# Shaping a nanobody against an LprI domain protein

The target is a lysozyme inhibitor LprI N-terminal domain-containing protein from Pseudomonadaceae.

Target sequence: MLIHRLLPDTGRPVMTVIGMALLLLAGCGERPSPEVEWYVNNPKELSKALHICHHKPFRLSEQACANAKTAQLKAATIRIEALKARDRKAAEQTPESQRTVAWYKQYKYALRDKLESCREKSEGWGEANQHSCLMAIQAERQLFIEGGTIYYR

Starting nanobody, numbered sequentially along the chain: QVKLEESGGGSVQAGGSLRLSCAASGHTSSDYIMGWFRQVPGKEREGVARIKSDGSSIWYADSVRDRFTISQDNAKNTVYLQMNSLKLEDTAIYYCTLADLGPTRRIPTPLVWGQGTQVTVSS

Backbone model:
């Protein structure tokens, strides 16, 4: 009943042939679009797909472009959350009295959080005992002048 | 006190154009940098473009480079953002910002923010 005699590409057993046949039947008529998770895990292919969807419409299915755009957002979210976690850990390890302008320019999500805290606690930003607020303000100004990335809520 | 007033937002179809304006008043320095940030609801603000008042520096985010142009009229302390070839992903609240680069005492001057203007791009 089970047939090993149908050798696909590597001499796989009948289970492999049946599995391949099921995939072919499921894809008959149209090639399946790559899933969102596949694009998230294959950044070079995601980049190619996004380029095609933007510059060469109709070279990919509508579903492939939708999946690529969703994957782009998901990949960006994953990266942002990783940066937030890194910055939170750095803030836990670095007392506010030891944070420098360079530190806040490096840890931009910690910078964002500190700037918000300083604004909430001080009308006019004038609190003399706020070393980390002065460093954060200087970092914001330097990033703004230099064209660096600045995050805000 | 420096105040920023934005204008020029609105709705436009994809591929269209808009021009944002931001007038600064009340600041005490001729040495400043102005720019634009944008925010999609539920996301963080991102920088769009910045221009230094002496014309020595202009910066654009990669997502808008070659489509958006920042310019200024220093006689009016006003910056403009010309937005061409607008895309759906350009839909956001656009905030004008200013850094006064003039002499400060010991405490550096924080950035000044406008109230924001809505830009909506539809298909």
């Amino acid at each position: 009943m089970l047939i090993h005699r149908l050798l696909p590409d590597t001499g796989r057993p009948v289970m492999t042939v049946i599995g391949m046949a099921l995939l072919l039947l499921a894809g008959c008529g149209e090639r399946p679009s790559p899933e969102v998770e596949w694009y998230v895990n294959n950044p070079k292919e995601l980049s190619k797909a996004l380029h095609i969807c933007h510059h060469k419409p109709f070279r990919l299915s509508e579903q492939a472009c939708a999946n690529a755009k969703t994957a782009q957002l998901k990949a960006a979210t994953i990266r942002i959350e990783a940066l937030k976690a890194r910055d939170r850990k750095a803030a836990e390890q670095t007392p506010e009295s030891q944070r420098t302008v360079a530190w806040y320019k490096q840890y931009k999500y910690a910078l964002r959080d500190k700037l918000e805290s300083c604004r909430e606690k001080s009308e006019g930003w004038g609190e003399a005992n706020q070393h980390s607020c002065l460093m954060a303000i200087q970092a914001e100004r330097q990033l703004f002048i230099e064209g660096g990335t600045i995050y805000y809520r | 006190q420096v105040k920023l007033e934005e204008s020029g937002g609105g709705s436009v179809q994809a591929g269209g154009s808009l021009r944002l304006s931001c007038a600064a008043s009340g600041h005490t320095s001729s040495d400043y940098i102005m720019g634009w940030f944008r925010q999609v609801p539920g996301k963080e603000r991102e920088g769009v473009a910045r221009i230094k008042s002496d014309g020595s520096s202009i910066w654009y985010a990669d997502s808008v480079r070659d489509r958006f142009t920042i310019s200024q009229d220093n006689a009016k302390n006003t910056v403009y953002l010309q937005m061409n070839s607008l895309k759906l992903e350009d839909t956001a609240i656009y905030y004008c910002t200013l850094a006064d680069l003039g002499p400060t005492r010991r405490i550096p001057t924080p950035l000044v923010w406008g109230q924001g203007t809505q830009v909506t791009v539809s298909s």

Every structure here is predicted, and every binding outcome is computed from those structures rather than measured.

## 1. Positions 33, 35 and 101

The first nanobody mutant has methionine in place of Ile33, isoleucine in place of Gly35 and isoleucine in place of Leu101. Ile33 rests on target Phe144 and Ile145, Gly35 grazes target Phe144, and Leu101 grazes target Arg141 and Ile145.

Computed binding goes down, so the starting design stays. The mutant has no reliable pose, and no single swap can be blamed.

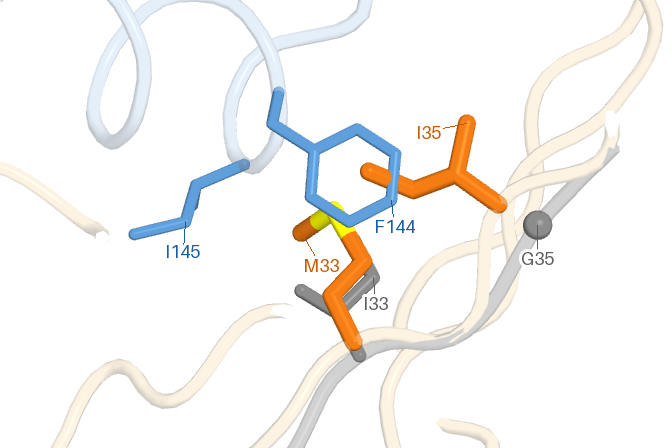
Met33 and Ile35 (orange; old residues gray), laid onto the earlier pose beside target Phe144 and Ile145 (blue). The close-ups each come from a single predicted structure, whose polar contacts are dashed; some don't hold up in repeat predictions, and the text doesn't count them.

## 2. Position 57

Arginine goes in place of Ser57, a CDR2 residue with no steady target contact.

The swap is predicted to be beneficial and is kept. Arg57 brushes target Glu146, and binder Arg50 gains a hydrogen bond to the target's Phe144 backbone. Binder Phe37 and Leu111 lose contact with target Ile150 and Arg141, respectively. A long, positive side chain may suit the acidic Glu146 nearby.

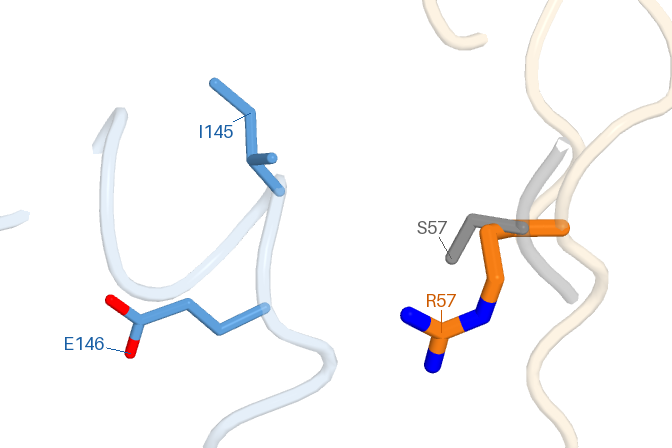
Arginine in place of Ser57, with target Ile145 and Glu146.

## 3. Position 50

Valine goes in place of Arg50 in CDR2. The arginine hydrogen-bonds to the target backbone at Phe144 and Gly148 and lies against Phe144 and Gly147.

Computed binding goes down sharply, and Arg50 stays. No dependable pose emerges, probably because a short hydrocarbon side chain cannot donate hydrogen bonds to backbone carbonyls.

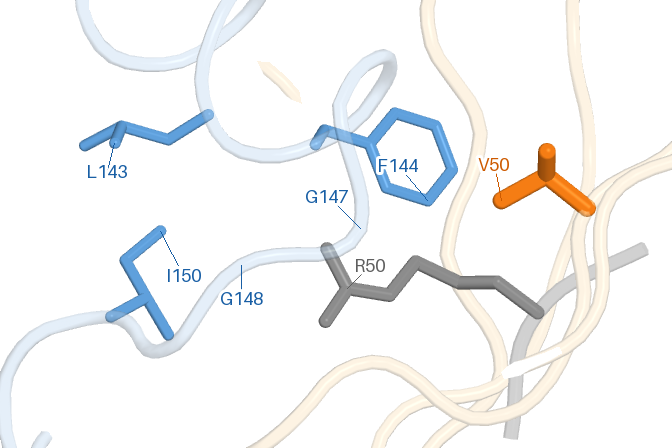
Valine in place of Arg50, with target Leu143, Phe144, Gly147 and Gly148.

## 4. Positions 101, 110 and 111

CDR3 receives isoleucine in place of Leu101, lysine in place of Pro110 and proline in place of Leu111. Leu101 contacts target Ile145, Pro110 skims target Ile137, and Leu111 sits on target Glu140 and Phe144.

Computed binding goes up, making this the best design so far. Ile101 and Pro111 keep their predecessors' partners, Ile101 adds a backbone hydrogen bond to target Arg141, and Lys110 meets target Arg119. Binder Phe37 regains target Ile150 and Trp59 reaches target Gly148, although binder Gln39 and Arg50 lose some hydrogen bonding. The swaps may jointly seat the loop better.

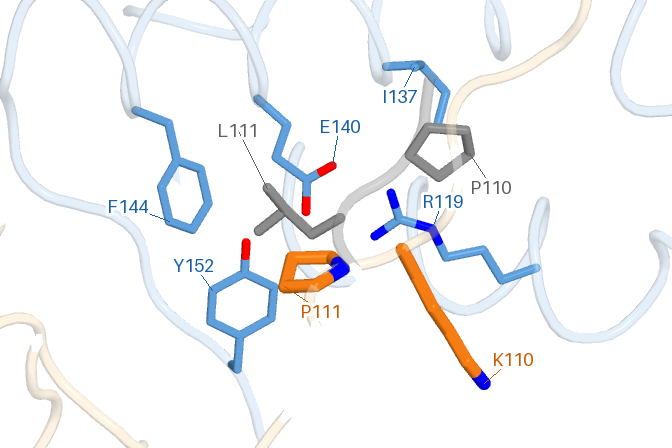
The new Pro111 and Lys110, with target Arg119, Ile137, Glu140 and Phe144.

## 5. Positions 102 and 110

This mutant has glutamate in place of Gly102, which grazes target Arg141, and proline in place of Lys110, which leans on target Arg119.

The pair is predicted to be beneficial and carries forward. The contacts stay the same, so they do not explain the gain. Charge might, since the swaps add a negative group near one target arginine and remove a positive group near another.

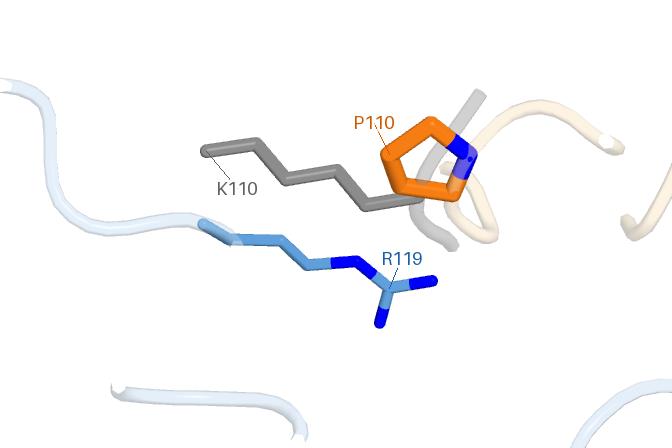
Proline in place of Lys110, with target Arg119.

## 6. Position 33

Tyrosine goes in place of Ile33, the CDR1 residue lying against target Phe144 and Ile145.

The swap is predicted to be strongly deleterious and is dropped. Tyr33 keeps both partners and even hydrogen-bonds to the Ile145 backbone. However, binder Phe37 leaves target Ile150, Thr97 leaves target Phe144, and Ile101 loses its bond to target Arg141. The bulky ring seems to fit at its neighbors' expense.

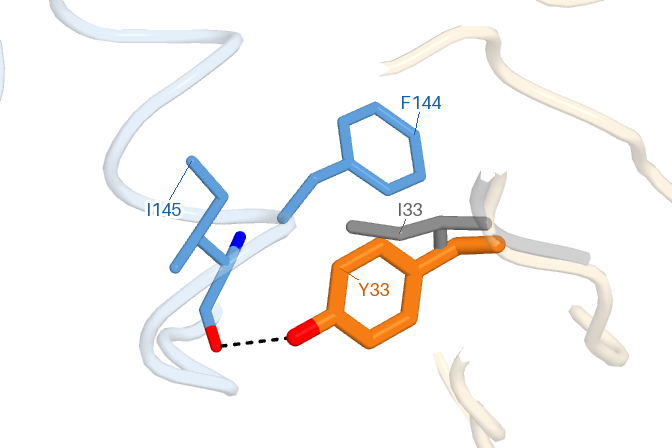
Tyrosine in place of Ile33, with target Phe144 and Ile145.

## 7. Positions 50, 59 and 108

The swaps are alanine in place of Arg50, phenylalanine in place of Trp59 and serine in place of Pro108. Arg50 now bonds to the target backbone at Leu143 and Gly148 while touching Phe144. Trp59 in CDR2 covers target Gly147 and Gly148, and Pro108 in CDR3 meets target Ile137 and Arg141.

Computed binding goes down steeply, and nothing is kept. There is no trustworthy pose. Losing Arg50 could suffice, as mutant 3 suggests, but the other swaps may contribute.

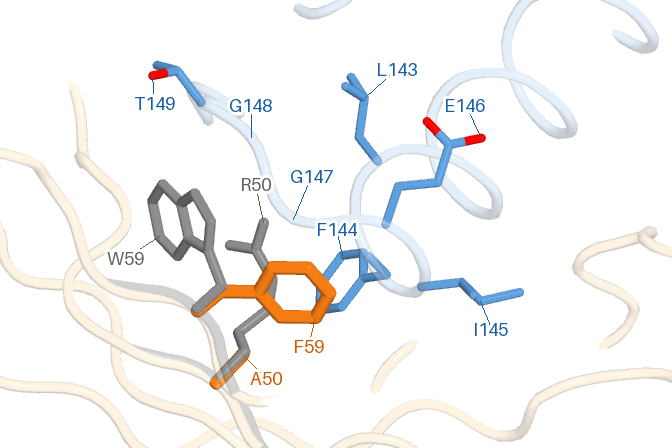
Ala50 and Phe59 laid onto the earlier pose, with target Leu143 through Thr149.

## 8. Positions 33, 57 and 101

Here phenylalanine stands in place of Ile33, leucine in place of Arg57 and tryptophan in place of Ile101. Both isoleucines touch target Ile145, with Ile33 also on target Phe144 and Ile101 backbone-bonded to target Arg141. Arg57 hydrogen-bonds to the target backbone at Ile145 and Glu146.

Predicted to be highly deleterious, the mutant is discarded. Its placement is uncertain, but crowding by the rings and loss of arginine's hydrogen bonds are plausible causes.

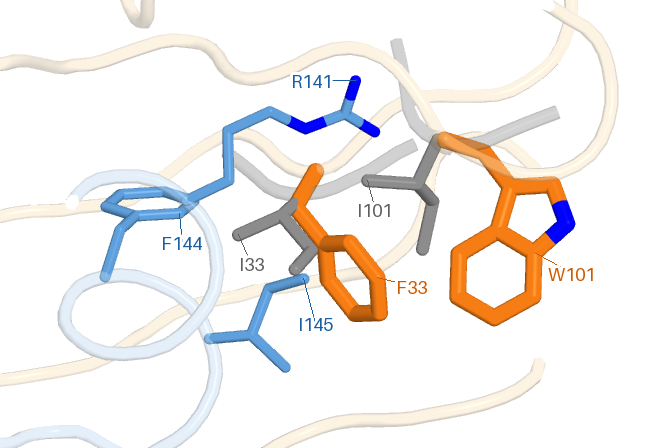
The new Trp101 and Phe33, with target Arg141, Phe144 and Ile145.

## 9. Positions 50, 59 and 111

This mutant carries tyrosine in place of Arg50, asparagine in place of Trp59 and leucine in place of Pro111. Arg50 and Trp59 hold the target stretch from Leu143 to Gly148, while Pro111 rests on target Glu140 and Phe144.

Computed binding goes far down, leaving the best design so far unchanged. No reliable pose results. Tyrosine probably cannot reproduce arginine's bonding, and asparagine offers less surface than tryptophan, though neither effect is isolated.

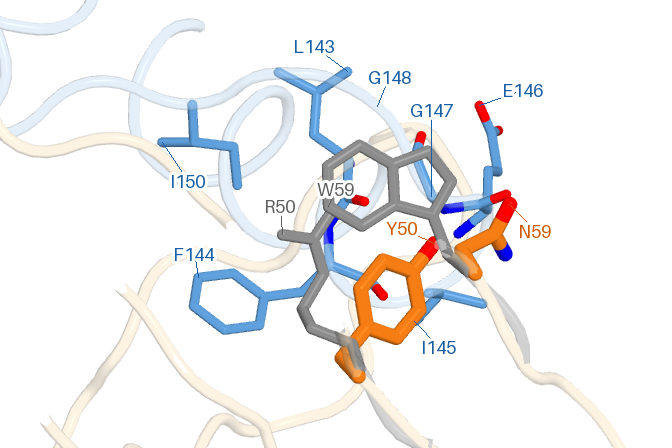
Tyr50 and Asn59 laid onto the earlier pose, with target Leu143 through Gly148 and Ile150.

## 10. Positions 33 and 111

Leucine goes in place of Ile33 and tryptophan in place of Pro111. Both old residues contact target Phe144, with Ile33 also on target Ile145 and Pro111 on target Glu140.

The pair is predicted to be severely deleterious and is set aside. The mutant cannot be placed with confidence. The space around target Phe144 may tolerate little change in branching or bulk at these sites.

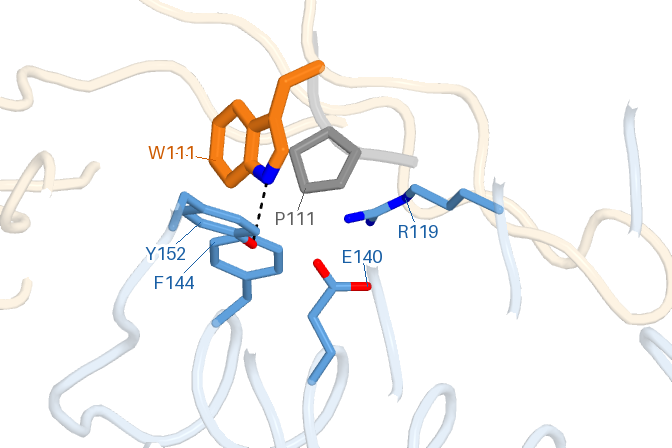
Tryptophan in place of Pro111, with target Arg119, Glu140, Phe144 and Tyr152.

## 11. Positions 52, 99 and 100

CDR2 takes arginine in place of Lys52, and CDR3 takes leucine in place of Ala99 and glutamate in place of Asp100. Of the old residues, only Ala99 has a steady partner, target Phe144.

Computed binding goes up, and all three swaps carry forward. Leu99 lies against target Phe144, Arg52 brushes target Ile145, and Glu100 has no steady contact. Binder Ile101 loses its bond to target Arg141. Leucine may fill the space beside the ring better, but the gain belongs to the set.

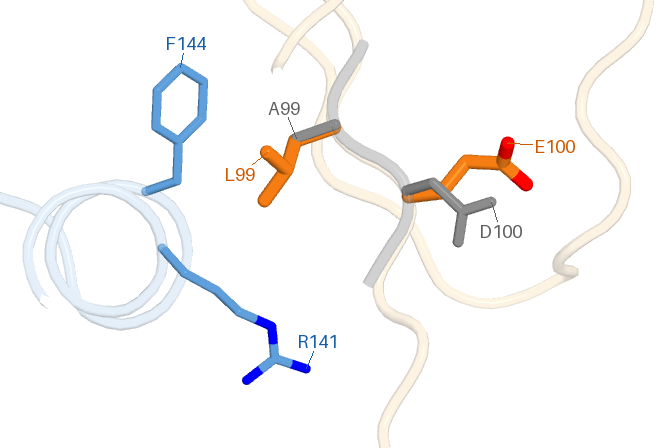
The new Leu99 and Glu100, with target Arg141 and Phe144.

## 12. Positions 101, 103 and 106

The CDR3 swaps are valine in place of Ile101, tyrosine in place of Pro103 and lysine in place of Arg106. Ile101 contacts target Ile145, Pro103 grazes target Arg141, and Arg106 skims target Gln130, Leu134 and Gln138.

The set is predicted to be roughly neutral and is not adopted. Val101 keeps target Ile145, which binder Leu99 now also touches. Target Arg141 gains a backbone bond from Val101 and packing from Tyr103, while Lys106 has no steady partner. Added contacts do not guarantee a better prediction.

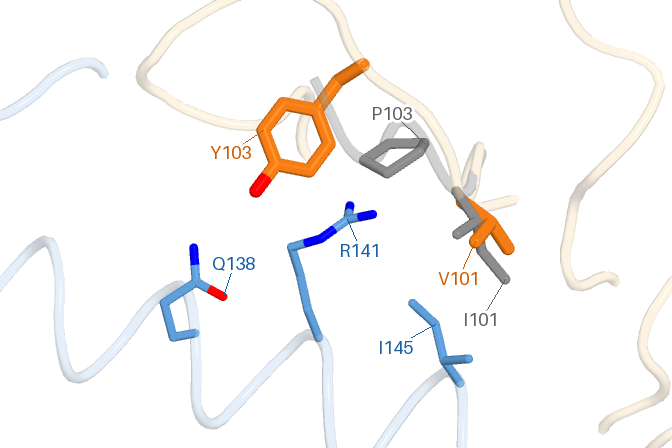
The new Val101 and Tyr103, with target Gln138, Arg141 and Ile145.

## 13. Positions 50, 57 and 101

This mutant has leucine in place of Arg50, proline in place of Arg57 and valine in place of Ile101. The arginines bond to the target backbone at Leu143, Gly148 and Glu146, and Ile101 touches target Ile145.

Computed binding goes down markedly, so the swaps are dropped. The pose shifts: Leu50 still meets target Phe144 but forms no hydrogen bonds, Pro57 loses contact, and Val101 only grazes target Arg141. Hydrophobic packing apparently cannot replace the arginines' polar grip, despite new contacts elsewhere.

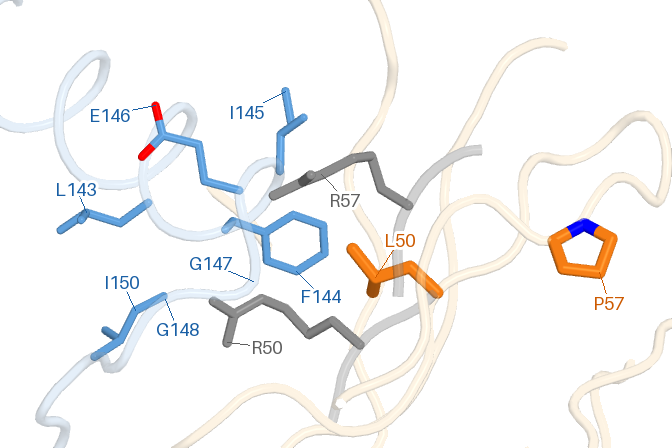
The new Leu50 and Pro57, with target Leu143 through Gly148 and Ile150.

## 14. Positions 57, 101 and 111

Three starting residues return: serine in place of Arg57, leucine in place of Ile101 and leucine in place of Pro111. Arg57 bonds to the target's Glu146 backbone, Ile101 touches target Ile145, and Pro111 sits on target Glu140 and Phe144.

The reversal is predicted to be strongly deleterious and is not kept. No dependable pose remains. This agrees with the gains in mutants 2 and 4 without showing which residue matters most.

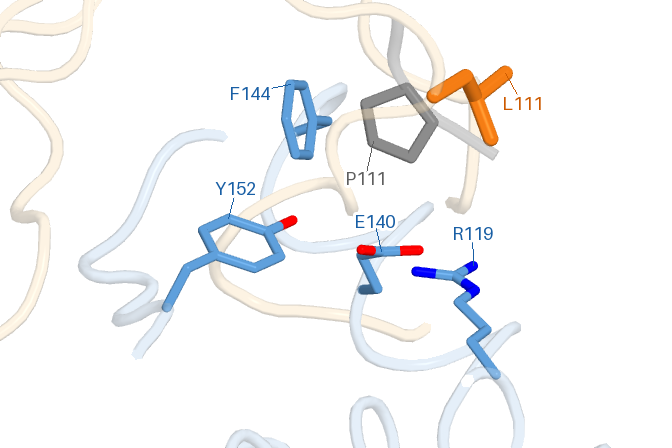
Leucine in place of Pro111, laid onto the earlier pose with target Arg119, Glu140, Phe144 and Tyr152.

## 15. Positions 52, 99 and 102

Lysine goes in place of Arg52, threonine in place of Leu99 and leucine in place of Glu102. Leu99 presses on target Phe144, while Arg52 and Glu102 lightly touch target Ile145 and Arg141, respectively.

Computed binding goes down, and the best design so far stands. Lys52 has no steady contact, Thr99 only grazes target Phe144, and binder Thr97 leaves that ring, although Leu102 gains a backbone bond to target Arg141. Looser packing around Phe144 is a likely contributor.

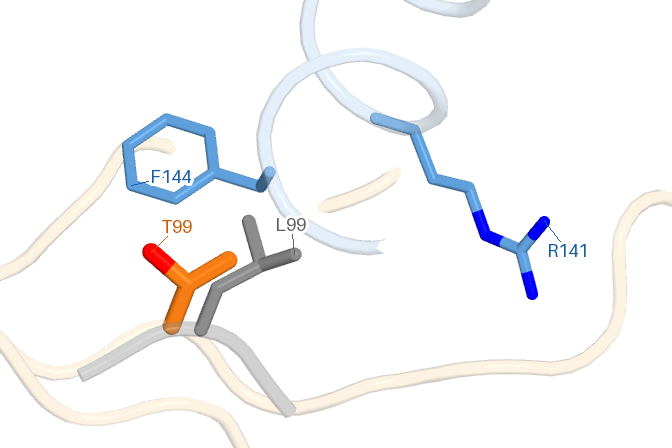
Threonine in place of Leu99, with target Arg141 and Phe144.

## What the predictions favor

The best design overall is mutant 11, whose computed binding is far above that of the start.

Final sequence: QVKLEESGGGSVQAGGSLRLSCAASGHTSSDYIMGWFRQVPGKEREGVARIRSDGSRIWYADSVRDRFTISQDNAKNTVYLQMNSLKLEDTAIYYCTLLEIEPTRRIPTPPVWGQGTQVTVSS

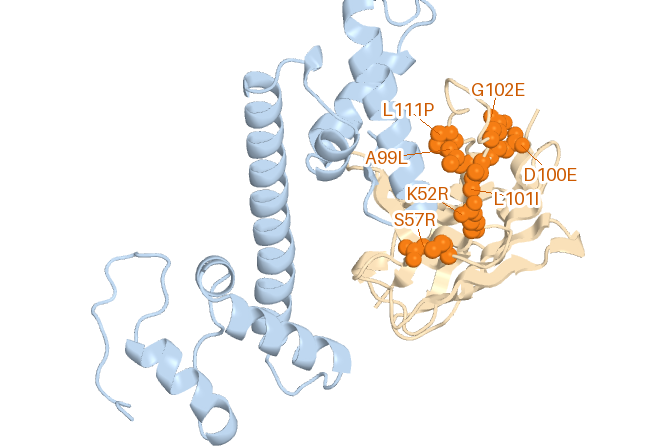
The final complex, with the target pale blue, the binder pale orange and side chains that differ from the start as orange spheres.

The predictions favor a snug, largely aliphatic surround for target Phe144 and Ile145, built from binder Ile33, Thr97, Leu99, Ile101 and Pro111 together with Phe37. Beside it, they favor long hydrogen-bond donors, binder Arg50 and Arg57, reaching the target backbone, with Trp59's broad ring over target Gly147 and Gly148. Glu102 and Pro110 are favored as a pair near target arginines.

The nanobody framework also takes part, though these positions go untested: Glu44 forms salt bridges with target Lys84 and Arg112, while Phe37, Arg45 and Trp113 meet target Tyr152.

The clearest things to avoid are replacing Arg50 and putting a large ring at position 33, each supported by a single swap. Combined swaps also caution against giving up Arg57, Leu99 or Pro111.